# Fitting a Helical Minibinder to a Charge-Lined Groove

The target is an acyl-CoA dehydrogenase/oxidase C-terminal domain-containing protein from Actinomycetes, possibly shown here as a single domain of that protein. The site poses a mixed chemical problem: its helices offer small and nonpolar side chains for packing, but acidic and basic residues lie close by. A binder must fill the greasy surface while giving each charge a suitable partner. Both the structures and the effects described here are computed, not measured; they are likely, but remain unverified.

Target sequence: MSSYAAELDRLHGNALVTARSGVALASSRRISSPEHPLHRFGLGVGRGAPSGGEELDRFAGGLLELHRDLLRQGIDHAMTHLGGRTSQGSPLLDRQLVQTALADVAVEVRENAVLPTGDQHARWRAHQGLVDAGRLLLSLLGASSFLVSGPGGDLHLAEVTGNVYLTPDRESA

The starting binder is a minibinder of 66 residues, in which two helices, joined by an acidic linker, supply the contacts.

Starting binder: MRERRRQRIKQILIQFLQMQLQRKREDDDDDDDDDDDDDLKLVVRMFRAIIDNDDDDDALAKILRR

Structure prediction before any mutation:
């Protein structure tokens, strides 16, 4: 089971949180959906009555924090990986373009953590910033980011989960 | 203004990496390769501490000045 699925289950707590769409995502232990494509990543997909607004607001904040934690861990991973690999006599971490990209990801995580996220559109924008930072981080790692020790799988799951729970309602006229 | 703060923090982080990785290269006079992993782990932990820190850009700049 991926570490994202375990953290997502902890965020749900005892009762499963269901998005406004009626969709719920949790570990395969909490929701059995073996034919769903997400099953291979340890997630189940279910349907149910949408949870209440206060519960969804708490859950949304937790999803953003899990995503930021994944990026913090992903930066640690990327620095270790790129610092341990050499090309032309120096570690990849020494390269200006690598340092610039790592700094960009770090700035987003830092600034994202202090954004006011009291409404759906602010939370959606925060989510999109974290998705963009994740894609930048993974570009430094290439295909290795999706190996067992790499952050790519969990970042993908955070993107998908945020899309389910954080997409804003259409504004009614 | 928010873009200017982001660019200043970005420069601080880049300068941190350059300073710490330059110090690591200068310490490579040692023949013991096992110490390189410990030095890298320290740089990773220090970078993480800057990310986790709530300080504004002026406070971060002072930290880099030593």
């Amino acid at each position: 089971m991926s570490s994202y699925a375990a953290e997502l289950d902890r965020l749900h707590g005892n009762a499963l949180v269901t998005a406004r769409s009626g969709v719920a995502l949790a570990s395969s232990r909490r929701i059995s959906s073996p034919e769903h494509p997400l099953h291979r990543f340890g997630l189940g997909v279910g349907r149910g009555a949408p949870s209440g607004g206060e519960e969804l607001d708490r859950f949304a904040g937790g999803l953003l924090e899990l995503h930021r934690d994944l990026l913090r861990q992903g930066i640690d991973h990327a620095m270790t990986h790129l610092g341990g690999r050499t090309s032309q006599g120096s570690p990849l971490l020494d390269r200006q373009l690598v340092q610039t990209a790592l700094a960009d990801v770090a700035v987003e995580v830092r600034e994202n953590a202090v954004l006011p996220t009291g409404d759906q559109h602010a939370r959606w924008r925060a989510h999109q910033g974290l998705v963009d930072a994740g894609r930048l981080l993974l570009s430094l790692l290439g295909a290795s980011s999706f190996l067992v020790s790499g952050p790519g799988g969990d970042l993908h799951l955070a993107e998908v989960t945020g899309n389910v729970y954080l997409t804003p309602d259409r504004e009614s006229a | 203004m928010r873009e200017r703060r982001r660019q200043r923090i970005k420069q601080i982080l880049i300068q941190f990496l350059q300073m710490q990785l330059q110090r690591k290269r200068e310490d490579d006079d040692d023949d013991d390769d096992d110490d390189d992993d410990d030095d890298l782990k320290l740089v990773v932990r220090m970078f993480r501490a800057i990310i986790d820190n709530d300080d504004d850009d002026d406070a971060l700049a002072k930290i880099l000045r030593r």

On binder helix 1, I9 and L13 met target V107 and A103, while R5, R6, K10 and R25 paired with target acids E111, E108, D104 and D94. On helix 2, F47 and I51 packed on target I75 and A106, and R48 paired with D76. This design was the first incumbent.

## 1. R5H/R25F/V44I

Three helical positions changed. Binder R5 had formed a salt bridge with target E111, and R25 one with D94; V44 packed on D76 and M79. The substitutions brought in a histidine, a phenylalanine and a slightly larger aliphatic side chain.

The variant ranked worse in the calculation, so the incumbent stayed. H5 kept a hydrogen bond to E111, F25 packed on P91 and D94, and I44 added T80 to its contacts, although L40 lost its own contact with T80. The loss of the R25 charge opposite D94 may have contributed.

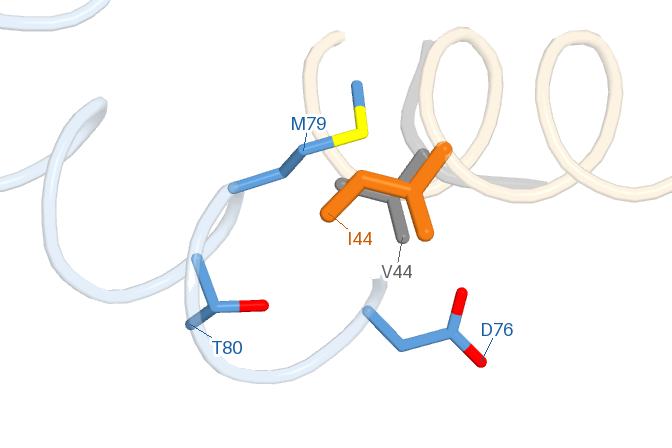
Close-up of V44I near target D76, M79 and T80, with the old side chain gray, the new one orange and the target's residues blue. These views use one predicted model apiece and draw its polar contacts as dashes; only those that persist from model to model count as bonds in the text.

## 2. K10M/Q18S/R48D

Binder K10 packed on target D104 and formed a salt bridge with it. Q18 hydrogen-bonded to Q96, and R48 packed on R72 while pairing with D76. The variant replaced these with an uncharged methionine, a short serine and an acidic aspartate.

Predicted affinity fell far below the incumbent's, which was retained. The model gave no reliable placement, so no new contacts can be read. A plausible cause is electrostatic: D48 would put a negative charge near D76, and M10 could not pair with D104.

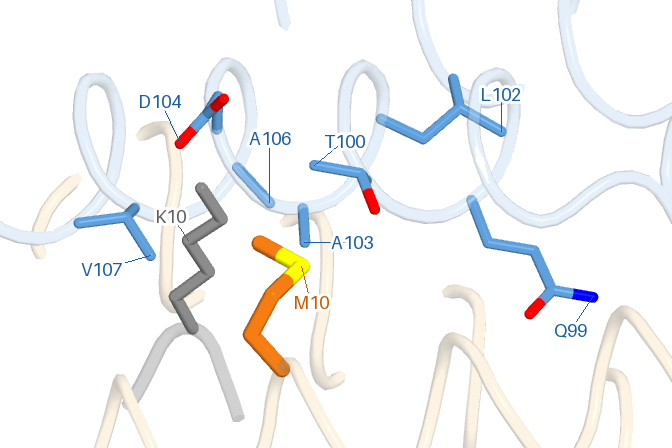
Close-up of K10M, laid onto the earlier design's pose, with target Q99, T100, L102, A103, D104, A106 and V107.

## 3. L40I/I51F/D55L

Binder L40 packed on target T80 and G83, and I51 on I75 and A106. In the loop after helix 2, the backbone of D55 hydrogen-bonded to R110. The substitutions exchanged one aliphatic shape for another, enlarged position 51 and made position 55 nonpolar.

This variant was strongly disfavored by the calculation, and the incumbent remained in place. F51 reached R72, I75, A106 and V109, but I40 made only slight contact with M79, T80 and L93, and L55 had no lasting contact. The weakened contacts at 40 and 55 probably outweighed the broader packing at 51.

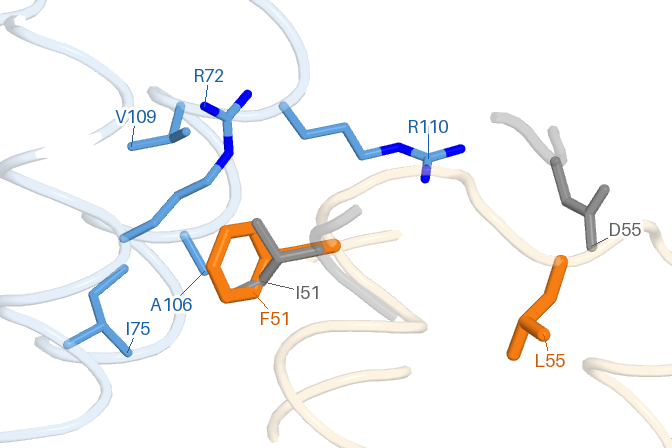
Close-up of I51F and D55L beside target R72, I75, A106, V109 and R110.

## 4. I9L/L13F/N53S

Binder I9 packed on target V107, and L13 on A103. N53, in the loop, used its backbone to hydrogen-bond to R110. The substitutions gave position 9 a different aliphatic shape, position 13 an aromatic ring and position 53 a smaller polar side chain.

The variant was predicted to improve binding, and all three substitutions were carried forward in a new incumbent. F13 packed on A103, A106 and V107, L9 shifted to R110 and E111, and S53 kept its backbone hydrogen bond. F47, itself unchanged, gained contact with L102. Broader nonpolar packing by F13 is a likely contributor, though the three effects cannot be separated.

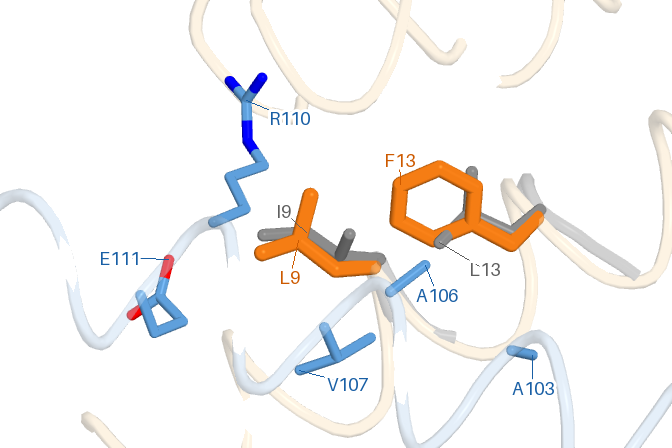
Close-up of L13F and I9L with target A103, A106, V107, R110 and E111.

## 5. R5K/F47Y/I50T

In the incumbent, binder R5 paired with target E111, while F47 packed on I75, M79, L102 and A106. The backbone of I50 hydrogen-bonded to R110. The variant kept a positive charge at 5, added a hydroxyl at 47 and placed a smaller, more polar residue at 50.

It ranked far worse, leaving the incumbent unchanged. No dependable pose emerged from which to read contacts. The added hydroxyl may have suited the largely nonpolar surroundings of position 47 poorly, but the combination does not show which substitution mattered most.

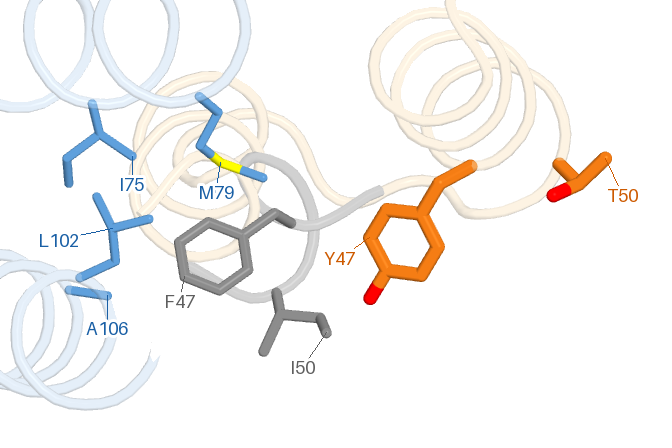
Close-up of F47Y and I50T, laid onto the earlier design's pose, with target I75, M79, L102 and A106.

## 6. L21V/I51V/S53E

Binder L21 packed on target L93, and I51 on I75, A106 and V109. S53 contributed a backbone hydrogen bond to R110. Two aliphatic side chains were shortened, and the loop serine became an acidic glutamate.

Binding was predicted to be severely impaired, and the incumbent was kept. The interface could not be placed with confidence. Reduced nonpolar reach at 21 and 51 offers one possible explanation; E53 brought a charge that could in principle suit R110, but any such benefit did not rescue the variant.

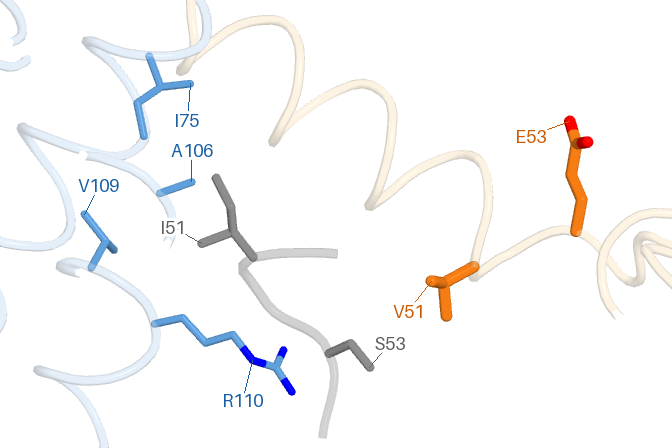
Close-up of I51V and S53E, laid onto the earlier design's pose, with target I75, A106, V109 and R110.

## 7. K41Q/V43I/R65A

These positions lay at or beyond the edge of the contact surface. Binder K41 and R65 had no lasting target contact, and V43 only grazed M79. The substitutions replaced a charged side chain with a neutral polar one, enlarged an aliphatic residue and removed a distant charge.

The calculation favored this variant, which became the incumbent with all three substitutions. Q41 gained a hydrogen bond to target T80, I43 still made only a slight contact with M79, and A65 remained free of the target. The new polar contact at 41 may have helped, but its share cannot be isolated.

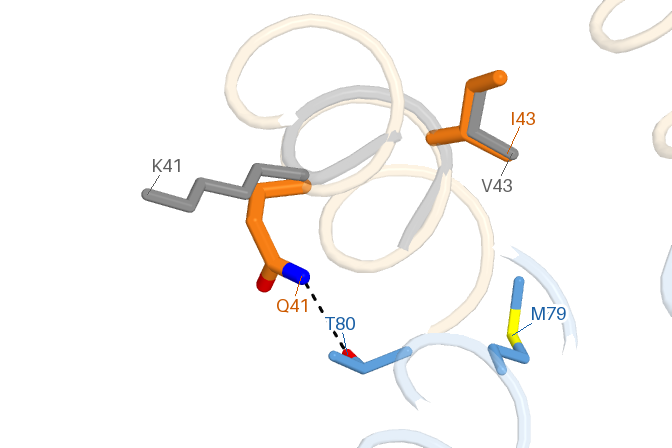
Close-up of K41Q and V43I near target M79 and T80.

## 8. F13M/L17T/L40Q

Binder F13 packed on target A103, A106 and V107, L17 on Q99, and L40 on T80 and G83. The variant exchanged the ring for a flexible thioether side chain and put polar residues at the two leucine positions.

Predicted affinity dropped sharply, and the incumbent stood. None of the new contacts could be assigned with confidence. Less nonpolar packing along both helices is a reasonable inference, since T17 and Q40 are more polar than the leucines they replaced.

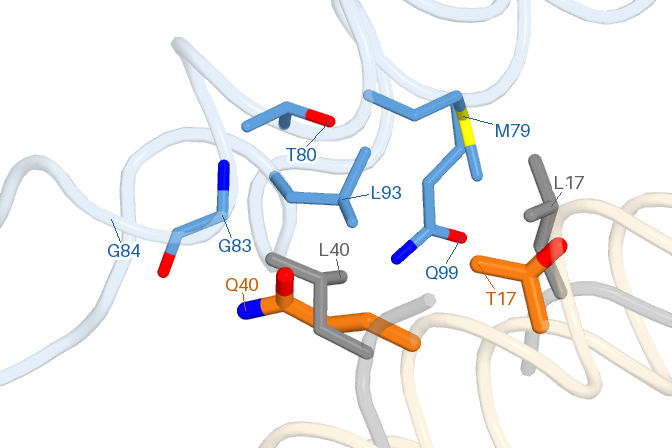
Close-up of L40Q and L17T with target M79, T80, G83, G84, L93 and Q99.

## 9. R5K/L9E/F13R

All three substitutions fell on helix 1. Binder R5 packed on and paired with target E111, L9 packed on R110 and E111, and F13 covered A103, A106 and V107. The new side chains were basic at 5, acidic at 9 and basic at 13.

The variant ranked far behind the incumbent, which was not replaced. The model did not settle on a trustworthy interface. Placing charge at 13, against a nonpolar surface, probably carried a cost, while E9 would sit near E111 as well as R110.

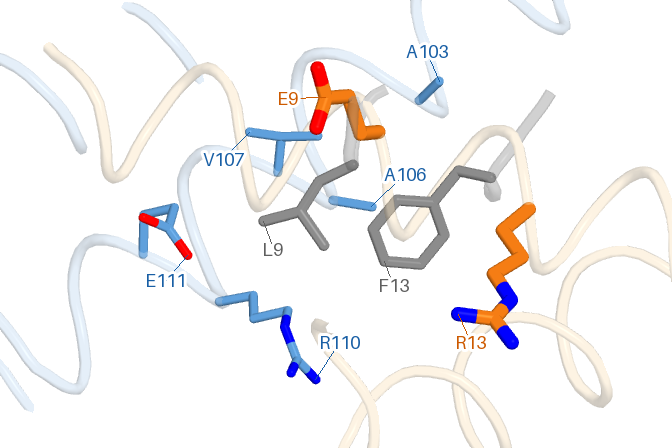
Close-up of L9E and F13R, laid onto the earlier design's pose, with target A103, A106, V107, R110 and E111.

## 10. I43L/R48S/D56W

Binder I43 and D56 made only slight contacts, with target M79 and R110 respectively. R48 was more engaged, packing on R72 and pairing with D76. The variant altered the aliphatic shape at 43, removed the charge at 48 and placed a large aromatic residue in the loop.

Binding was predicted to be much weaker, so the incumbent persisted. Its new contacts remained unresolved. Because S48 cannot form a salt bridge with D76, loss of that pairing is a likely contributor, though W56 may also have been unfavorable.

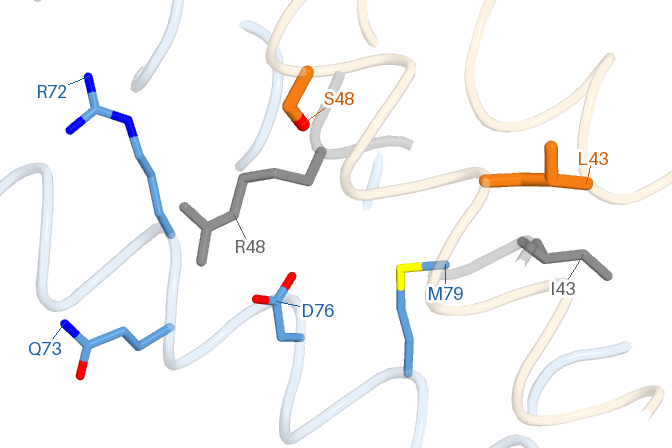
Close-up of R48S and I43L, laid onto the earlier design's pose, with target R72, Q73, D76 and M79.

## 11. K10N/F13W/I43M

Binder K10 packed on and paired with target D104, F13 packed on A103, A106 and V107, and I43 lightly touched M79. The substitutions removed a charge, introduced a larger aromatic system and made position 43 more flexible.

The calculation placed this variant far below the incumbent, which was retained. It yielded no firm set of contacts. N10 could not replace the lysine's charge opposite D104, and the larger W13 may have fitted less well; the combination leaves these possibilities unresolved.

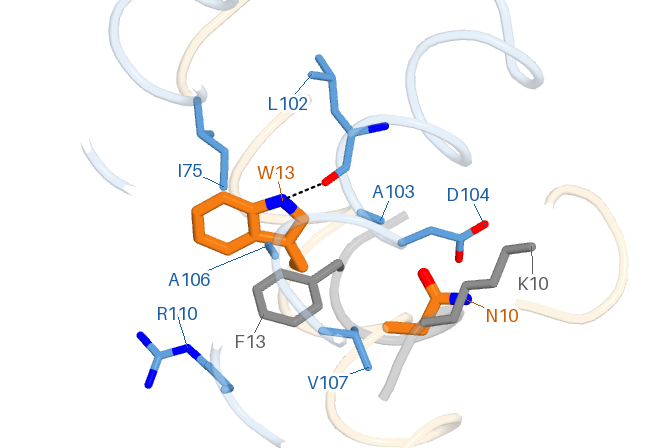
Close-up of F13W and K10N with target I75, L102, A103, D104, A106, V107 and R110.

## 12. D35A/M46Q/D52T

Binder D35 and M46 had no lasting contact with the target, whereas D52 formed a salt bridge with R72. The variant removed one acidic side chain, made position 46 polar and replaced the charge at 52 with a small hydroxyl-bearing residue.

Predicted affinity was essentially unchanged, and the incumbent was kept. A35 and Q46 still lacked target contact, T52 only brushed R72, and F47 lost its contact with L102. The salt bridge at 52 therefore seemed to contribute little overall, unless another change offset its loss.

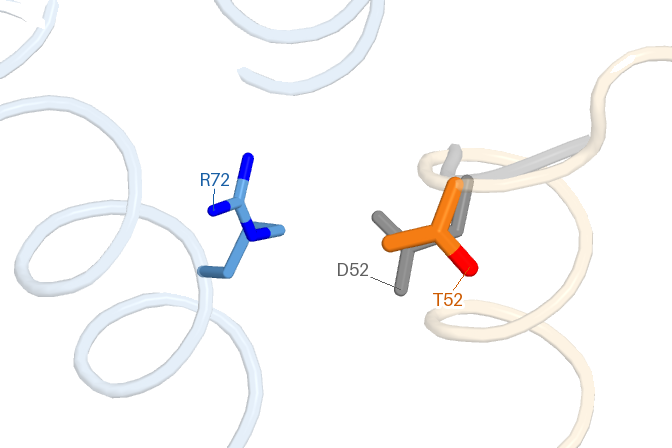
Close-up of D52T beside target R72.

## 13. L21A/R25E/R48F

Binder L21 packed on target L93, R25 paired with D94, and R48 packed on R72 and paired with D76. The substitutions shortened a nonpolar side chain, reversed one charge and replaced another with an aromatic ring.

The variant was heavily disfavored, and the incumbent continued. Its binding arrangement was too uncertain to interpret. E25 would be expected to repel D94, while F48 could not satisfy D76, so poorer charge matching is the simplest explanation.

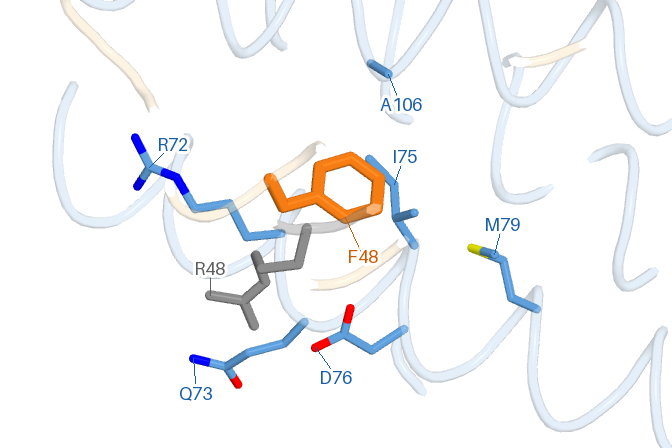
Close-up of R48F, laid onto the earlier design's pose, with target R72, Q73, I75, D76, M79 and A106.

## 14. R6H/F13K/L21N

Binder R6 packed on target V107 and paired with E108. F13 packed on A103, A106 and V107, and L21 on L93. The variant put histidine at 6, a charged lysine at 13 and a polar asparagine at 21.

It was predicted to impair binding greatly, and no substitution was adopted. The model offered no secure view of the new contacts. Polar or charged replacements at two nonpolar packing positions, 13 and 21, probably reduced the fit.

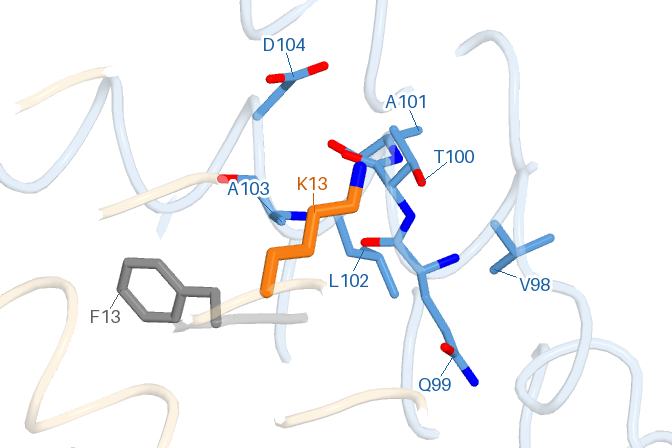
Close-up of F13K, laid onto the earlier design's pose, with target V98, Q99, T100, A101, L102, A103 and D104.

## 15. Q18G/R48Y/S53A

Binder Q18 made slight contact with target Q99, and R48 packed on R72 while pairing with D76. The backbone of S53 hydrogen-bonded to R110. The substitutions removed the side chain at 18, placed an uncharged aromatic at 48 and removed the hydroxyl at 53.

The variant fell far short of the incumbent in the ranking, so the latter stayed. The resulting contacts could not be defined. Y48 lacked the positive charge needed to pair with D76, and glycine, which tends to loosen helices, may have added to the problem.

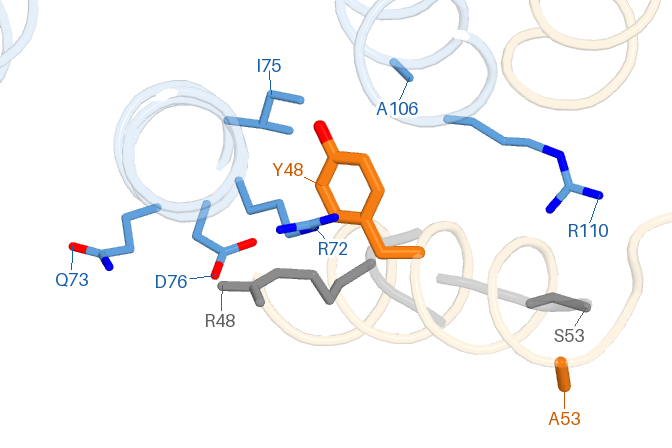
Close-up of R48Y and S53A, laid onto the earlier design's pose, with target R72, Q73, I75, D76, A106 and R110.

## 16. R5H/D31A/L42E

Binder R5 packed on target E111 and formed a salt bridge with it. D31, in the linker, and L42, on helix 2, had no lasting target contact. The variant placed histidine at 5, removed a linker charge and introduced an acid at 42.

The calculation found no meaningful difference, and the incumbent was left as it was. H5 still packed on E111 and hydrogen-bonded to it, while A31 and E42 remained without contacts. Histidine's retained polar interaction may explain why losing the arginine was tolerated here.

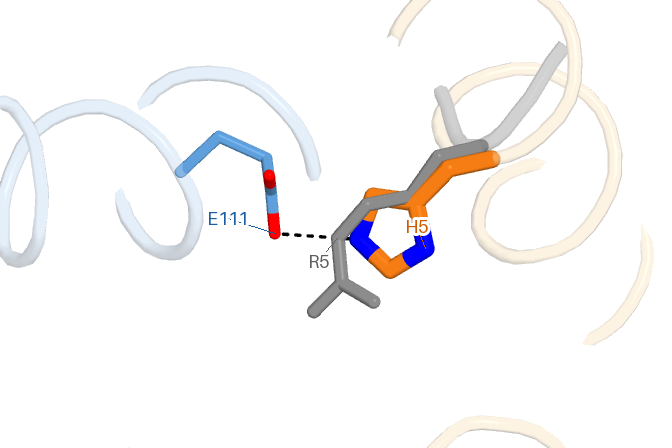
Close-up of R5H beside target E111.

## 17. R6F/R48E/D52Q

Binder R6 packed on target V107 and paired with E108, R48 packed on R72 and paired with D76, and D52 paired with R72. The substitutions removed the charge at 6, reversed it at 48 and neutralized it at 52.

Predicted affinity was much lower, and the incumbent held its place. No interface was defined well enough to describe. E48 would face the like charge of D76, while F6 could not pair with E108; this unfavorable electrostatic change is a probable cause.

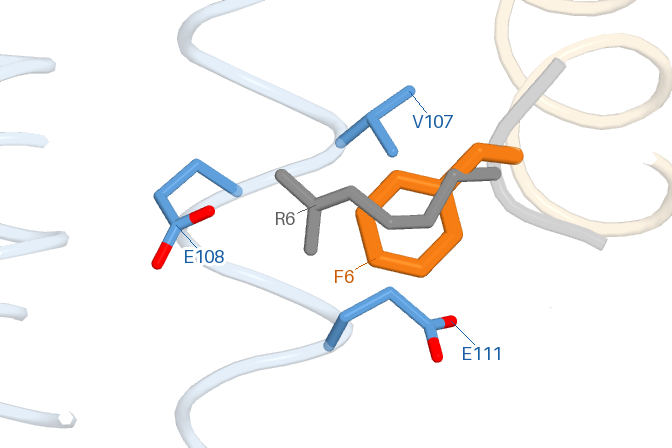
Close-up of R6F with target V107, E108 and E111.

## 18. F13Y/V44T/D56E

Binder F13 packed on target A103, A106 and V107, V44 on D76 and M79, and D56 lightly touched R110. The variant added a hydroxyl to the ring, exchanged an aliphatic side chain for a more polar one and lengthened an acidic loop residue.

It ranked worse than the incumbent, which was not displaced. The direct contacts of all three positions persisted. Elsewhere, L17 and L40 gained packing on M79 and R48 on D76, but L40 and Q41 lost their contacts with T80, and F47 lost M79. Greater polarity at 13 and 44 may have made those nonpolar settings less favorable.

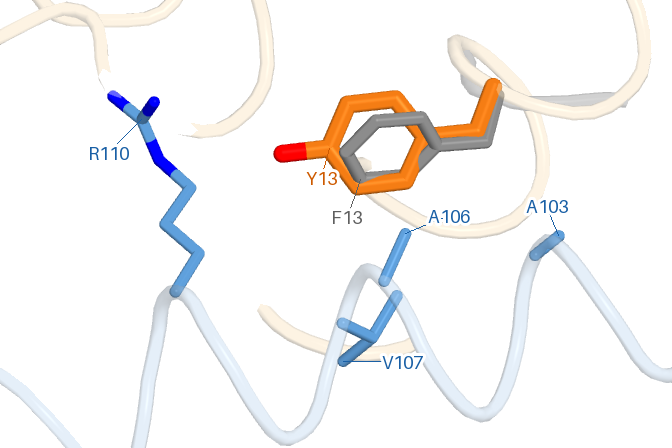
Close-up of F13Y with target A103, A106, V107 and R110.

## The best design and what this target wants

The best design was the incumbent established by K41Q/V43I/R65A, which also carried I9L/L13F/N53S. It was predicted to bind better than the starting design, with a confidently modelled interface.

Best binder: MRERRRQRLKQIFIQFLQMQLQRKREDDDDDDDDDDDDDLQLIVRMFRAIIDSDDDDDALAKILAR

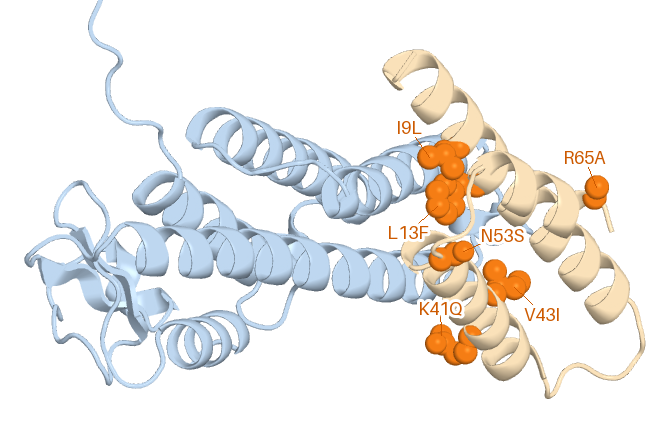
The whole final complex, with the target pale blue, the binder pale orange and the side chains that differ from the start shown as orange spheres.

The predictions favor a nonpolar core flanked by matched charges. Position 13 appears best served by phenylalanine: it arrived in an improved combination, and variants carrying methionine, tryptophan, tyrosine, lysine or arginine there all ranked lower, though always with other changes. Leucines at 17, 21 and 40, isoleucine at 51 and phenylalanine at 47 are also worth keeping, as every variant that altered them lost ground. Valine at 44 did better than the combinations containing isoleucine or threonine.

Basic residues suit the acidic side of the site. Arginine at 48, opposite D76, has the most consistent support: acidic, small polar and aromatic replacements all appeared in much poorer variants. Lysine at 10 and arginines at 6 and 25 likewise merit retention opposite D104, E108 and D94. Position 5 is less strict, since histidine was tolerated in one combination but appeared in a poorer one elsewhere. The acid at 52 seems dispensable when replaced by threonine, despite its salt bridge with R72.

Near R110, the predictions favor preserving the backbone hydrogen bonds from 50, 53 and 55; serine at 53 is compatible with this. At the edge, glutamine at 41 may help by reaching T80. The main things to avoid are acids facing D76 or D94 and polar or charged side chains in the nonpolar core. Because substitutions were tested in groups, these remain preferences to examine singly, not established rules.